The target is a bacterial HicB-like antitoxin of toxin-antitoxin system domain-containing protein.

Target sequence: MKTINVEIWKSEKFYIAKCLEYSNCFTQGKTIEETIRNIKEVIYLILNIKKPKLNIILKDSLVEAL

Starting antibody Fv, with VH and VL each numbered sequentially: VH: QVQLVQSGAEVKKPGSSVKVSCEASGVTDGIYRDSWVRQAPGQGLEWMGGIVPEIGERNYAQKFQGRVTITADGLTSTVYMELSRLRSEDTAVYFCARHGGFSRDFTTNRAIWGQGTMVTVSA VL: DIQMTQSPSSLSASVGDRVTITCRASQSVGGALNWYQQKPGKAPSLLIFSGRRLASGVPSRFSGSGSGTDFTLTISSLQPEDFATYYCQQDINPPLTFGQGTKVEIK

In silico complex, binder last:
């Protein structure tokens, strides 16, 4: 089973999760736990994988307000 | 609820540039992608490029690489598309479209389109 | 780039007919496939996202199915307002390419 690489970081407003391999695979959450739940939902919606194996990469918050 | 309003029609000469604006009338809560899509008379839809400001991602279709620039101004909630070195083949209606990111809160209203901007390049 | 091929390019149908339009991707897009309806002089409007999910306000006679490379849009009973051009679009990775379109005309 292929492991999906997911980056998580904090913006001003929320946590962001993005799959590294898929541009349309991103979401947000109020907590890291919610964000992980949400990205699993996105992976299911986009890739039809119900129990994805994830490699979670936590990043420093580097995004300035746009 | 959110509406995308584009700048007006333009007539341009070959070799010049055009900059089309797309202003959001409301705030999209969450992550979104703004795309530019064009449609030549009688032709299909052609994706040109897009921007995801919250992620810092910007992508262009290979055909337009080097000629198209997409920028966003968060203060005015406006996205711009600039296409340079215009040719008669660039005559088209240019649309902006906003796609919300996936989450349970955003599974509705997955795409909102602007009204389109006619750009005519007179040969 | 992922190429999207629609079939047929055009079709003629009567009110009440069942209409099926197919879309094939040159490589897997998972479920990341949208369907749009466009009427002359108007912007496209979203019908189906994520291959099978009905957009808000879209009548239930529209449905989408498929995953991977082969996708189908079905109109179960064609209505007068359904005569339009339909496009598929993959949105798994940029460029977010469209199919060439399918024009549905009144017979």
């Amino acid at each position: 089973m292929k492991t999906i690489n997911v980056e998580i970081w904090k913006s001003e407003k929320f946590y962001i999760a993005k799959c590294l391999e898929y541009s349309n695979c991103f979401t947000q959450g109020k907590t890291i736990e919610e964000t992980i739940r949400n990205i699993k939902e996105v992976i299911y919606l986009i890739l039809n994988i119900k129990k994805p194996k994830l490699n979670i990469i936590l990043k420093d918050s580097l995004v300035e307000a746009l | 609820q959110v509406q995308l309003v584009q700048s007006g029609a333009e007539v341009k000469k070959p070799g010049s540039s055009v900059k089309v604006s797309c202003e959001a009338s409301g705030v999209t809560d969450g992550i979104y992608r703004d795309s530019w899509v064009r449609q030549a008379p009688g032709q299909g839809l052609e994706w040109m490029g897009g921007i995801v400001p919250e992620i810092g991602e910007r992508n262009y279709a290979q055909k337009f690489q080097g000629r198209v620039t997409i920028t966003a101004d968060g203060l005015t909630s406006t996205v711009y598309m600039e296409l340079s070195r215009l040719r008669s083949e660039d005559t088209a209606v240019y649309f902006c479209a906003r796609h919300g990111g996936f989450s349970r809160d955003f599974t509705t209203n997955r795409a909102i389109w602007g009204q389109g901007t006619m750009v005519t390049v007179s040969a | 780039d992922i190429q999207m091929t629609q079939s047929p390019s055009s079709l003629s149908a009567s009110v009440g007919d069942r209409v099926t339009i197919t879309c094939r991707a040159s490589q897997s897009v998972g479920g990341a496939l949208n369907w749009y309806q466009q009427k002359p002089g108007k912007a496209p409007s979203l019908l189906i996202f994520s291959g099978r999910r009905l957009a808000s306000g879209v009548p239930s006679r529209f449905s989408g199915s498929g995953s991977g490379t082969d996708f189908t849009l079905t109109i179960s009973s064609l209505q007068p307002e359904d005569f339009a051009t339909y496009y598929c679009q993959q949105d798994i990775n940029p460029p977010l390419t469209f199919g060439q379109g399918t024009k549905v005309e009144i017979k």

All structures are computed models, and every effect on binding is an estimate that has not been tested experimentally.

The first variant is VL S50N + VL I92L + VL P94E. In the starting design, VL S50 grazes target L45 and VL P94 rests on target S23, while VL I92 packs against target Y22 and I46 and forms main-chain hydrogen bonds with S23 and N24. Predicted affinity holds steady, so the starting design remains the parent sequence. VL N50 is as peripheral as the serine was. VL L92 keeps the hydrogen bonds and the contact with target Y22 but loses I46, and VL E94 adds a backbone hydrogen bond to target S23. Gains and losses may cancel here.

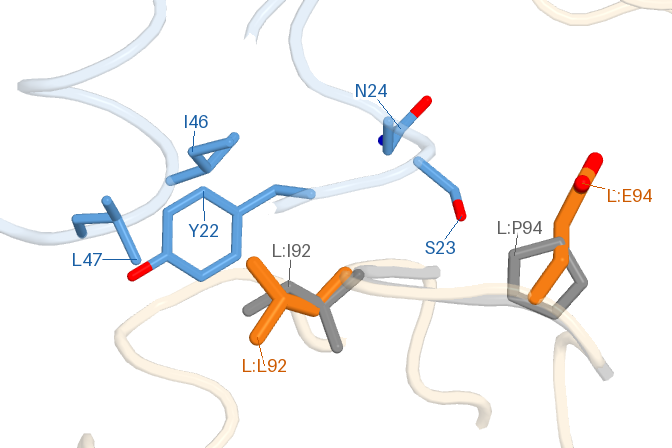
VL I92L and VL P94E beside target Y22, S23, N24, I46 and L47, with old side chains in gray, new ones in orange and target residues in blue. In every panel, a dashed line is a polar contact in that particular model; some don't hold up in repeat predictions, and the text doesn't count them.

VH F102Y adds a hydroxyl to a CDR-H3 ring that lies against target V42, L45 and I46, at a position whose backbone hydrogen bonds to target T27. The variant ranks level with the parent sequence and is not kept. Tyrosine reproduces all these contacts. This hydrophobic patch on the target's helix appears to accept either aromatic ring, with no evident use for the hydroxyl.

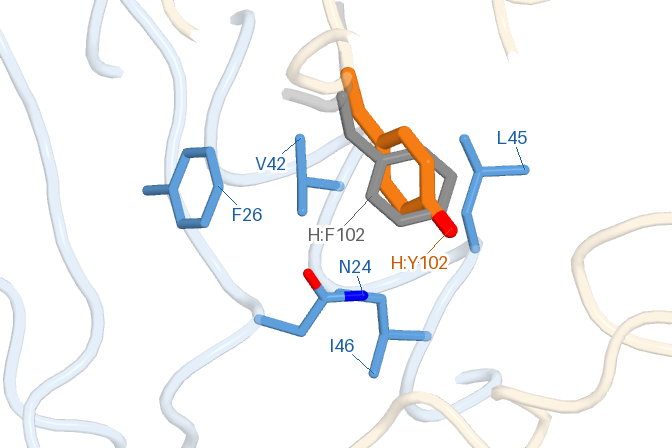
VH F102Y with target N24, F26, V42, L45 and I46.

One residue along, VH S103P replaces a serine that has no consistent contact with the target. There is no real change in predicted affinity, and the serine stays. The proline only brushes target T27 and N38. The loop seems to tolerate a more constrained backbone here without gaining useful contact.

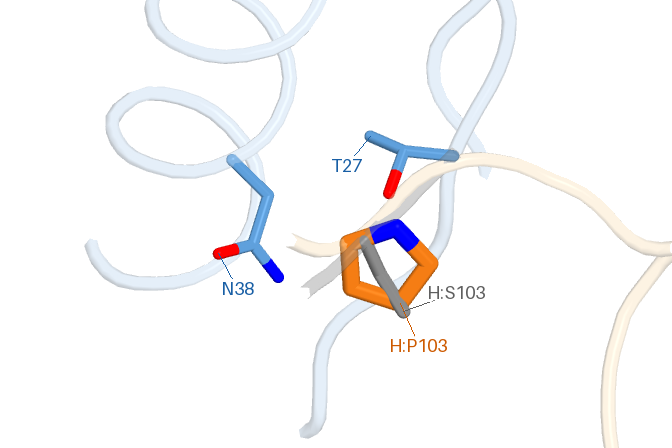
VH S103P near target T27 and N38.

VH G30D + VH I55V + VH G101A alters each heavy-chain CDR. VH G30 lies at the edge of target F14 and Q28, VH I55 packs on the strand residues W9, K18 and F26 of the target, and VH G101 just reaches target F26. The combination ranks about the same and is set aside. VH D30 hydrogen bonds to target Q28, VH A101 packs on target F26, and the neighboring VH D29 gains a salt bridge to target K13. Against that, the shorter VH V55 no longer reaches target F26, VH I31 and E54 leave target F14, and VH R33 loses its hydrogen bond to the backbone of target S23. The interface seems to trade some contacts for others.

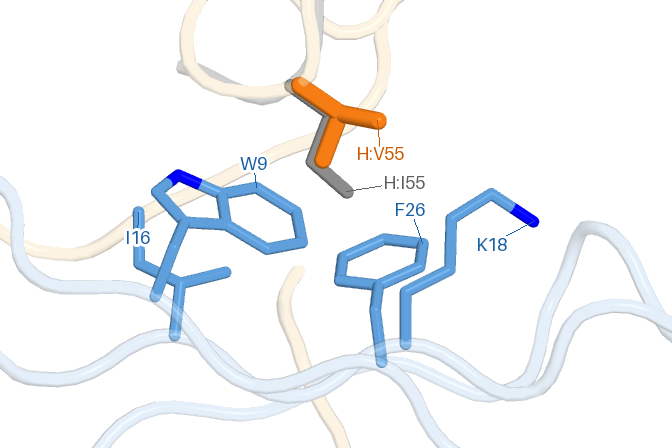
VH I55V against target W9, I16, K18 and F26.

In VL G31R + VL R52H + VL I92L, the glycine being replaced makes a main-chain hydrogen bond with target I46, and the arginine lightly contacts target Y44. VL I92 sits on target Y22 and I46 and bonds to the backbone of S23 and N24. Predicted affinity neither rises nor falls, leaving the parent sequence in place. VL R31 retains the main-chain bond, lies along target L45, I46 and N48, and hydrogen bonds to N48. However, VL H52 has no lasting contact, and VL L92 keeps only its packing on target Y22. Any benefit from the long arginine may be offset by these losses.

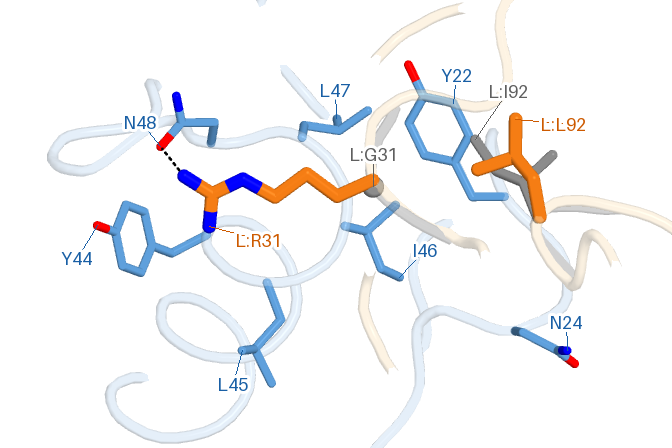
VL I92L and VL G31R with target Y22, N24, Y44, L45, I46, L47 and N48.

VL D91Y puts a large ring in place of a CDR-L3 aspartate that packs on target N24 and hydrogen bonds to it through both side chain and backbone. The ranking is essentially unchanged, and the mutation is dropped. Only the backbone bond survives at VL 91, while VH F102 loses its bond to target T27 and its packing on L45. The contacts do not explain why these losses cost so little.

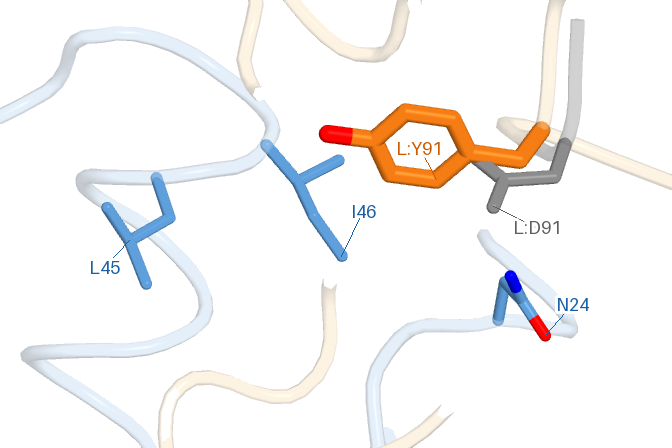
VL D91Y with target N24, L45 and I46.

VH R33P removes a CDR-H1 arginine whose side chain hydrogen bonds to the backbone of target S23. Predicted affinity falls, so the parent sequence keeps its arginine. Proline cannot make that bond and only skims target F26. In addition, VH I31 comes away from target F14 and I16, and VH E54 from F14. Since the bond to S23 also disappears in VH G30D + VH I55V + VH G101A without a penalty, the likelier cause is that proline, with its restricted backbone and missing amide hydrogen, fits poorly at this position.

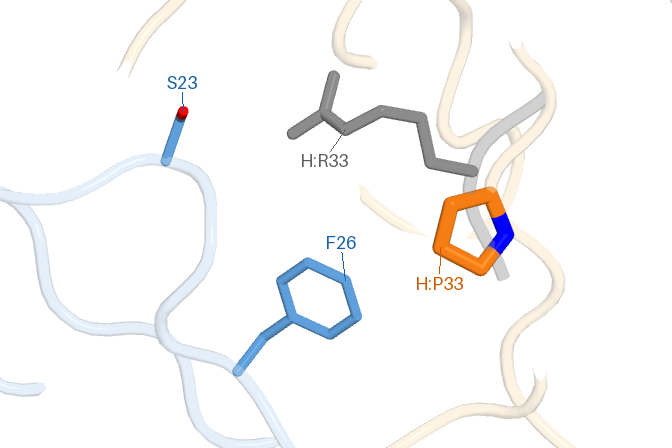
VH R33P near target S23 and F26.

VH G30N + VH R33H + VL P94Y changes the same arginine, together with the glycine bordering target F14 and Q28 and the proline resting on target S23. This variant ranks alongside the parent sequence and does not replace it. VH H33 lacks the bond to target S23 and only skims F26, much as the proline did. VH N30 grazes target Q28, and VL Y94 still packs on target S23. The result supports the idea that proline itself is the problem at VH 33, although new contacts from VH D29 to target Q28 and from VH I55 to target I16 could be compensating.

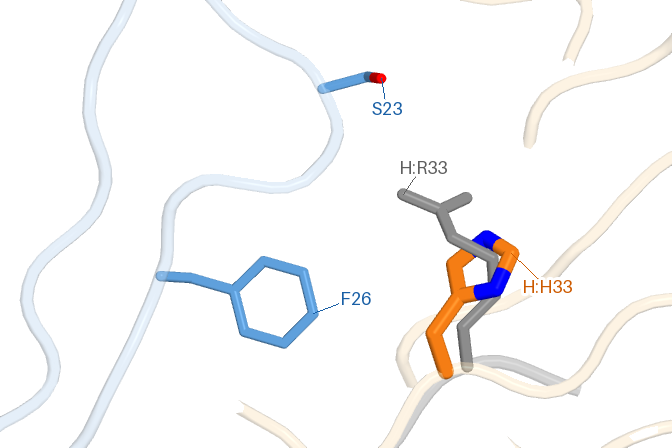
VH R33H near target S23 and F26.

VL G31N gives a small polar side chain to the CDR-L1 glycine that bonds to the main chain of target I46. Predicted affinity stays where it was, and the glycine is retained. Asparagine preserves the main-chain bond and adds no contact of its own, while VH F102 slips off target I46. The position evidently has room for a side chain, but this amide finds no partner.

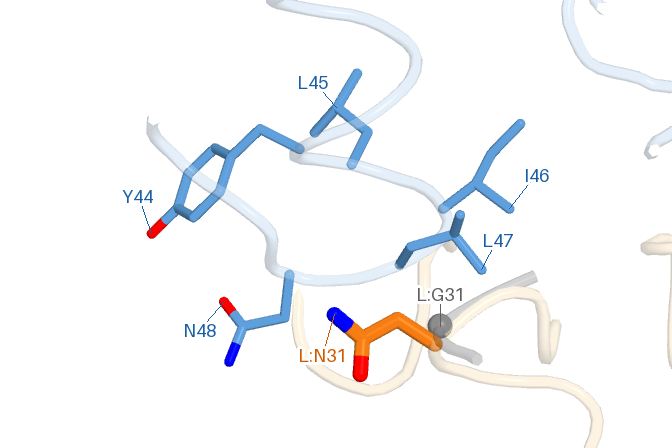
VL G31N beside target Y44, L45, I46, L47 and N48.

VH R110K exchanges one positive residue for another at a CDR-H3 position with no stable contact to the target. The variant ranks no higher or lower and is not carried forward. Lysine does not engage the target either, which probably explains why this conservative swap matters so little.

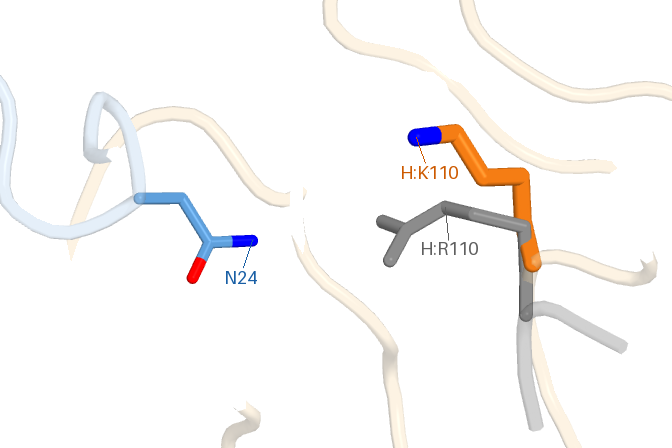
VH R110K with target N24.

The next variant is VH R104L + VH F106Q + VL N93K. VH R104 lightly contacts target E41, and VH F106 has no persistent partner. VL N93 packs on target Y22 and hydrogen bonds to the backbone of E21 and S23. With predicted affinity about equal, the parent sequence stands. VH L104 packs on target E41, VH Q106 remains out of contact, and VL K93 gives up all of the asparagine's interactions. Either those interactions contribute little, or the new packing at VH 104 makes up for them.

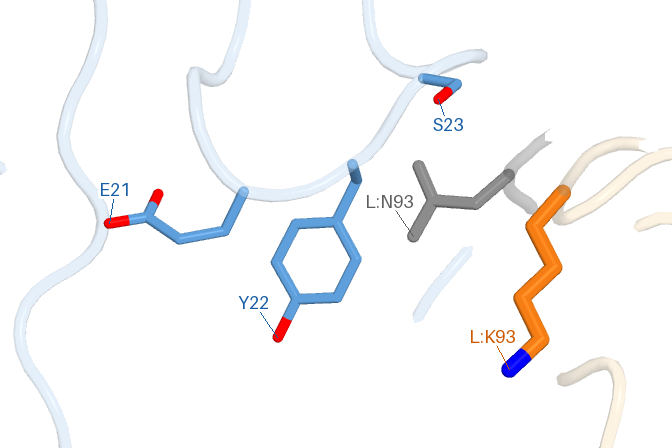
VL N93K near target E21, Y22 and S23.

VL S50P replaces the CDR-L2 serine at the fringe of target L45. The ranking does not shift appreciably, and the mutation is left out. Proline makes the same glancing contact, suggesting that this position is permissive. VH I31 loses its packing on target F14 and Q28, and VH E54 on F14, with no apparent cost.

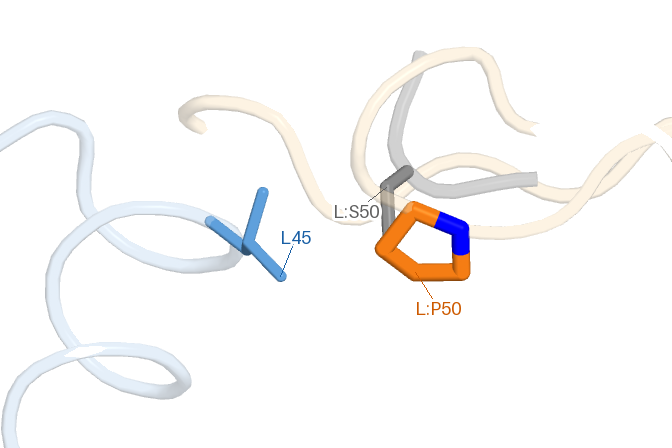
VL S50P next to target L45.

VL G31D introduces a negative charge at the glycine whose main chain pairs with target I46. Predicted affinity rises, and this variant becomes the parent sequence. Aspartate keeps the main-chain bond and packs against target N48, in the loop after the helix. That contact may help, but arginine also reached N48 in a combination that showed no gain, and no salt bridge appears for the aspartate. As the similarly sized asparagine was neutral, charge may play a part that the contacts do not reveal.

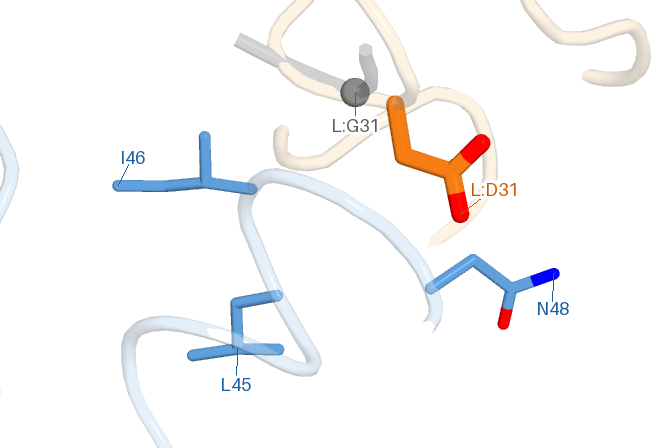
VL G31D with target L45, I46 and N48.

On this new parent sequence, VL P94E replaces the CDR-L3 proline lying against target S23. The variant ranks higher and is carried forward with VL G31D. Glutamate still packs on target S23 and adds a backbone hydrogen bond to it, plausibly because replacing proline frees an amide hydrogen. The heavy chain also shifts: VH I31 gains target T27 and loses F14, VH V52 leaves target F26, and VH I55 leaves target K18. The same new bond brought no net gain alongside VL S50N + VL I92L, and tyrosine did not form it, so the benefit seems to depend on both the residue and its surroundings.

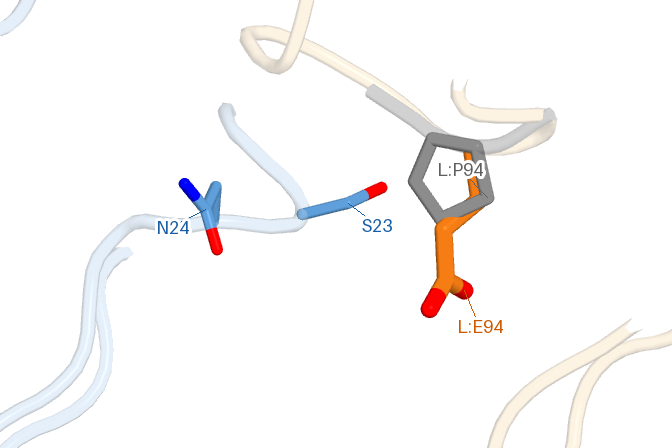
VL P94E with target S23 and N24.

VH I31V + VH G101S + VH F102Y is built on the parent sequence carrying both VL mutations. There, VH I31 packs on target F26, T27 and Q28, VH G101 only brushes target F26 and Q28, and VH F102 packs on target V42 alone. The combination ranks better and becomes the parent sequence. VH V31 sits against target F14, I16 and F26, with a backbone hydrogen bond to Q28. VH S101 packs on target F26 and T27, and VH Y102 covers target V42, L45 and I46. Nearby, VH E54 gains a salt bridge to target K13, and VH I55 packs on target K18 and F26. The heavy chain seems to settle more fully onto both strands and helix. No single mutation can take the credit, and VH F102Y alone was neutral in the starting design.

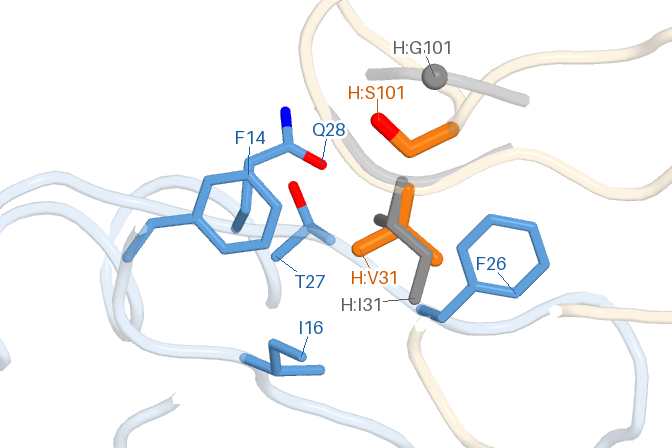
VH I31V and VH G101S against target F14, I16, F26, T27 and Q28.

The best design overall carries VH I31V + VH G101S + VH F102Y + VL G31D + VL P94E. It ranks far higher than the starting design, and its interface is modeled with confidence.

Final sequence: VH: QVQLVQSGAEVKKPGSSVKVSCEASGVTDGVYRDSWVRQAPGQGLEWMGGIVPEIGERNYAQKFQGRVTITADGLTSTVYMELSRLRSEDTAVYFCARHGSYSRDFTTNRAIWGQGTMVTVSA VL: DIQMTQSPSSLSASVGDRVTITCRASQSVGDALNWYQQKPGKAPSLLIFSGRRLASGVPSRFSGSGSGTDFTLTISSLQPEDFATYYCQQDINEPLTFGQGTKVEIK

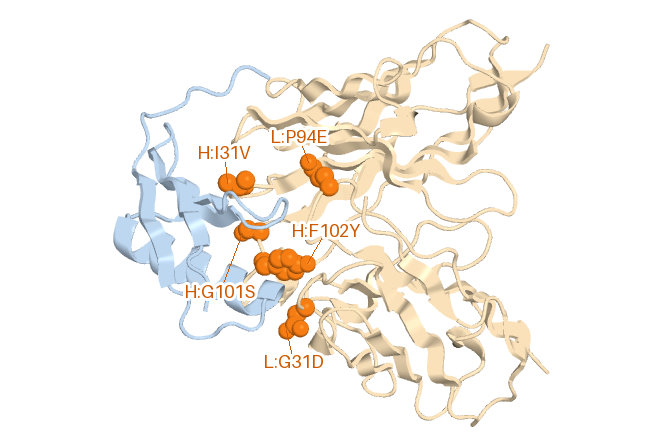
The whole final complex, with the target in pale blue, the binder in pale orange and side chains that differ from the start as orange spheres.

The predictions favor a binder that covers both of this target's hydrophobic patches. The face formed by target W9, F14, I16 and F26 takes branched aliphatic side chains, valine at VH 31 and isoleucine at VH 55, with a small serine at VH 101 against target F26 and T27. At its rim, glutamates at VH 54 and VH 57 pair with target K13 and K18. The helical patch of target V42, L45 and I46 takes an aromatic ring at VH 102.

The target's Y22 to N24 loop is held largely by hydrogen bonds from VH R33 and VL 91 to 94, with isoleucine at VL 92 also packing on target Y22 and I46. The mutations that raise predicted affinity individually are both acidic: aspartate at VL 31, beside target I46 and N48, and then glutamate at VL 94, whose backbone bonds to target S23. The models argue against proline at VH 33, and they show little to gain from the substitutions tried at the peripheral positions VH 103, VH 110 and VL 50.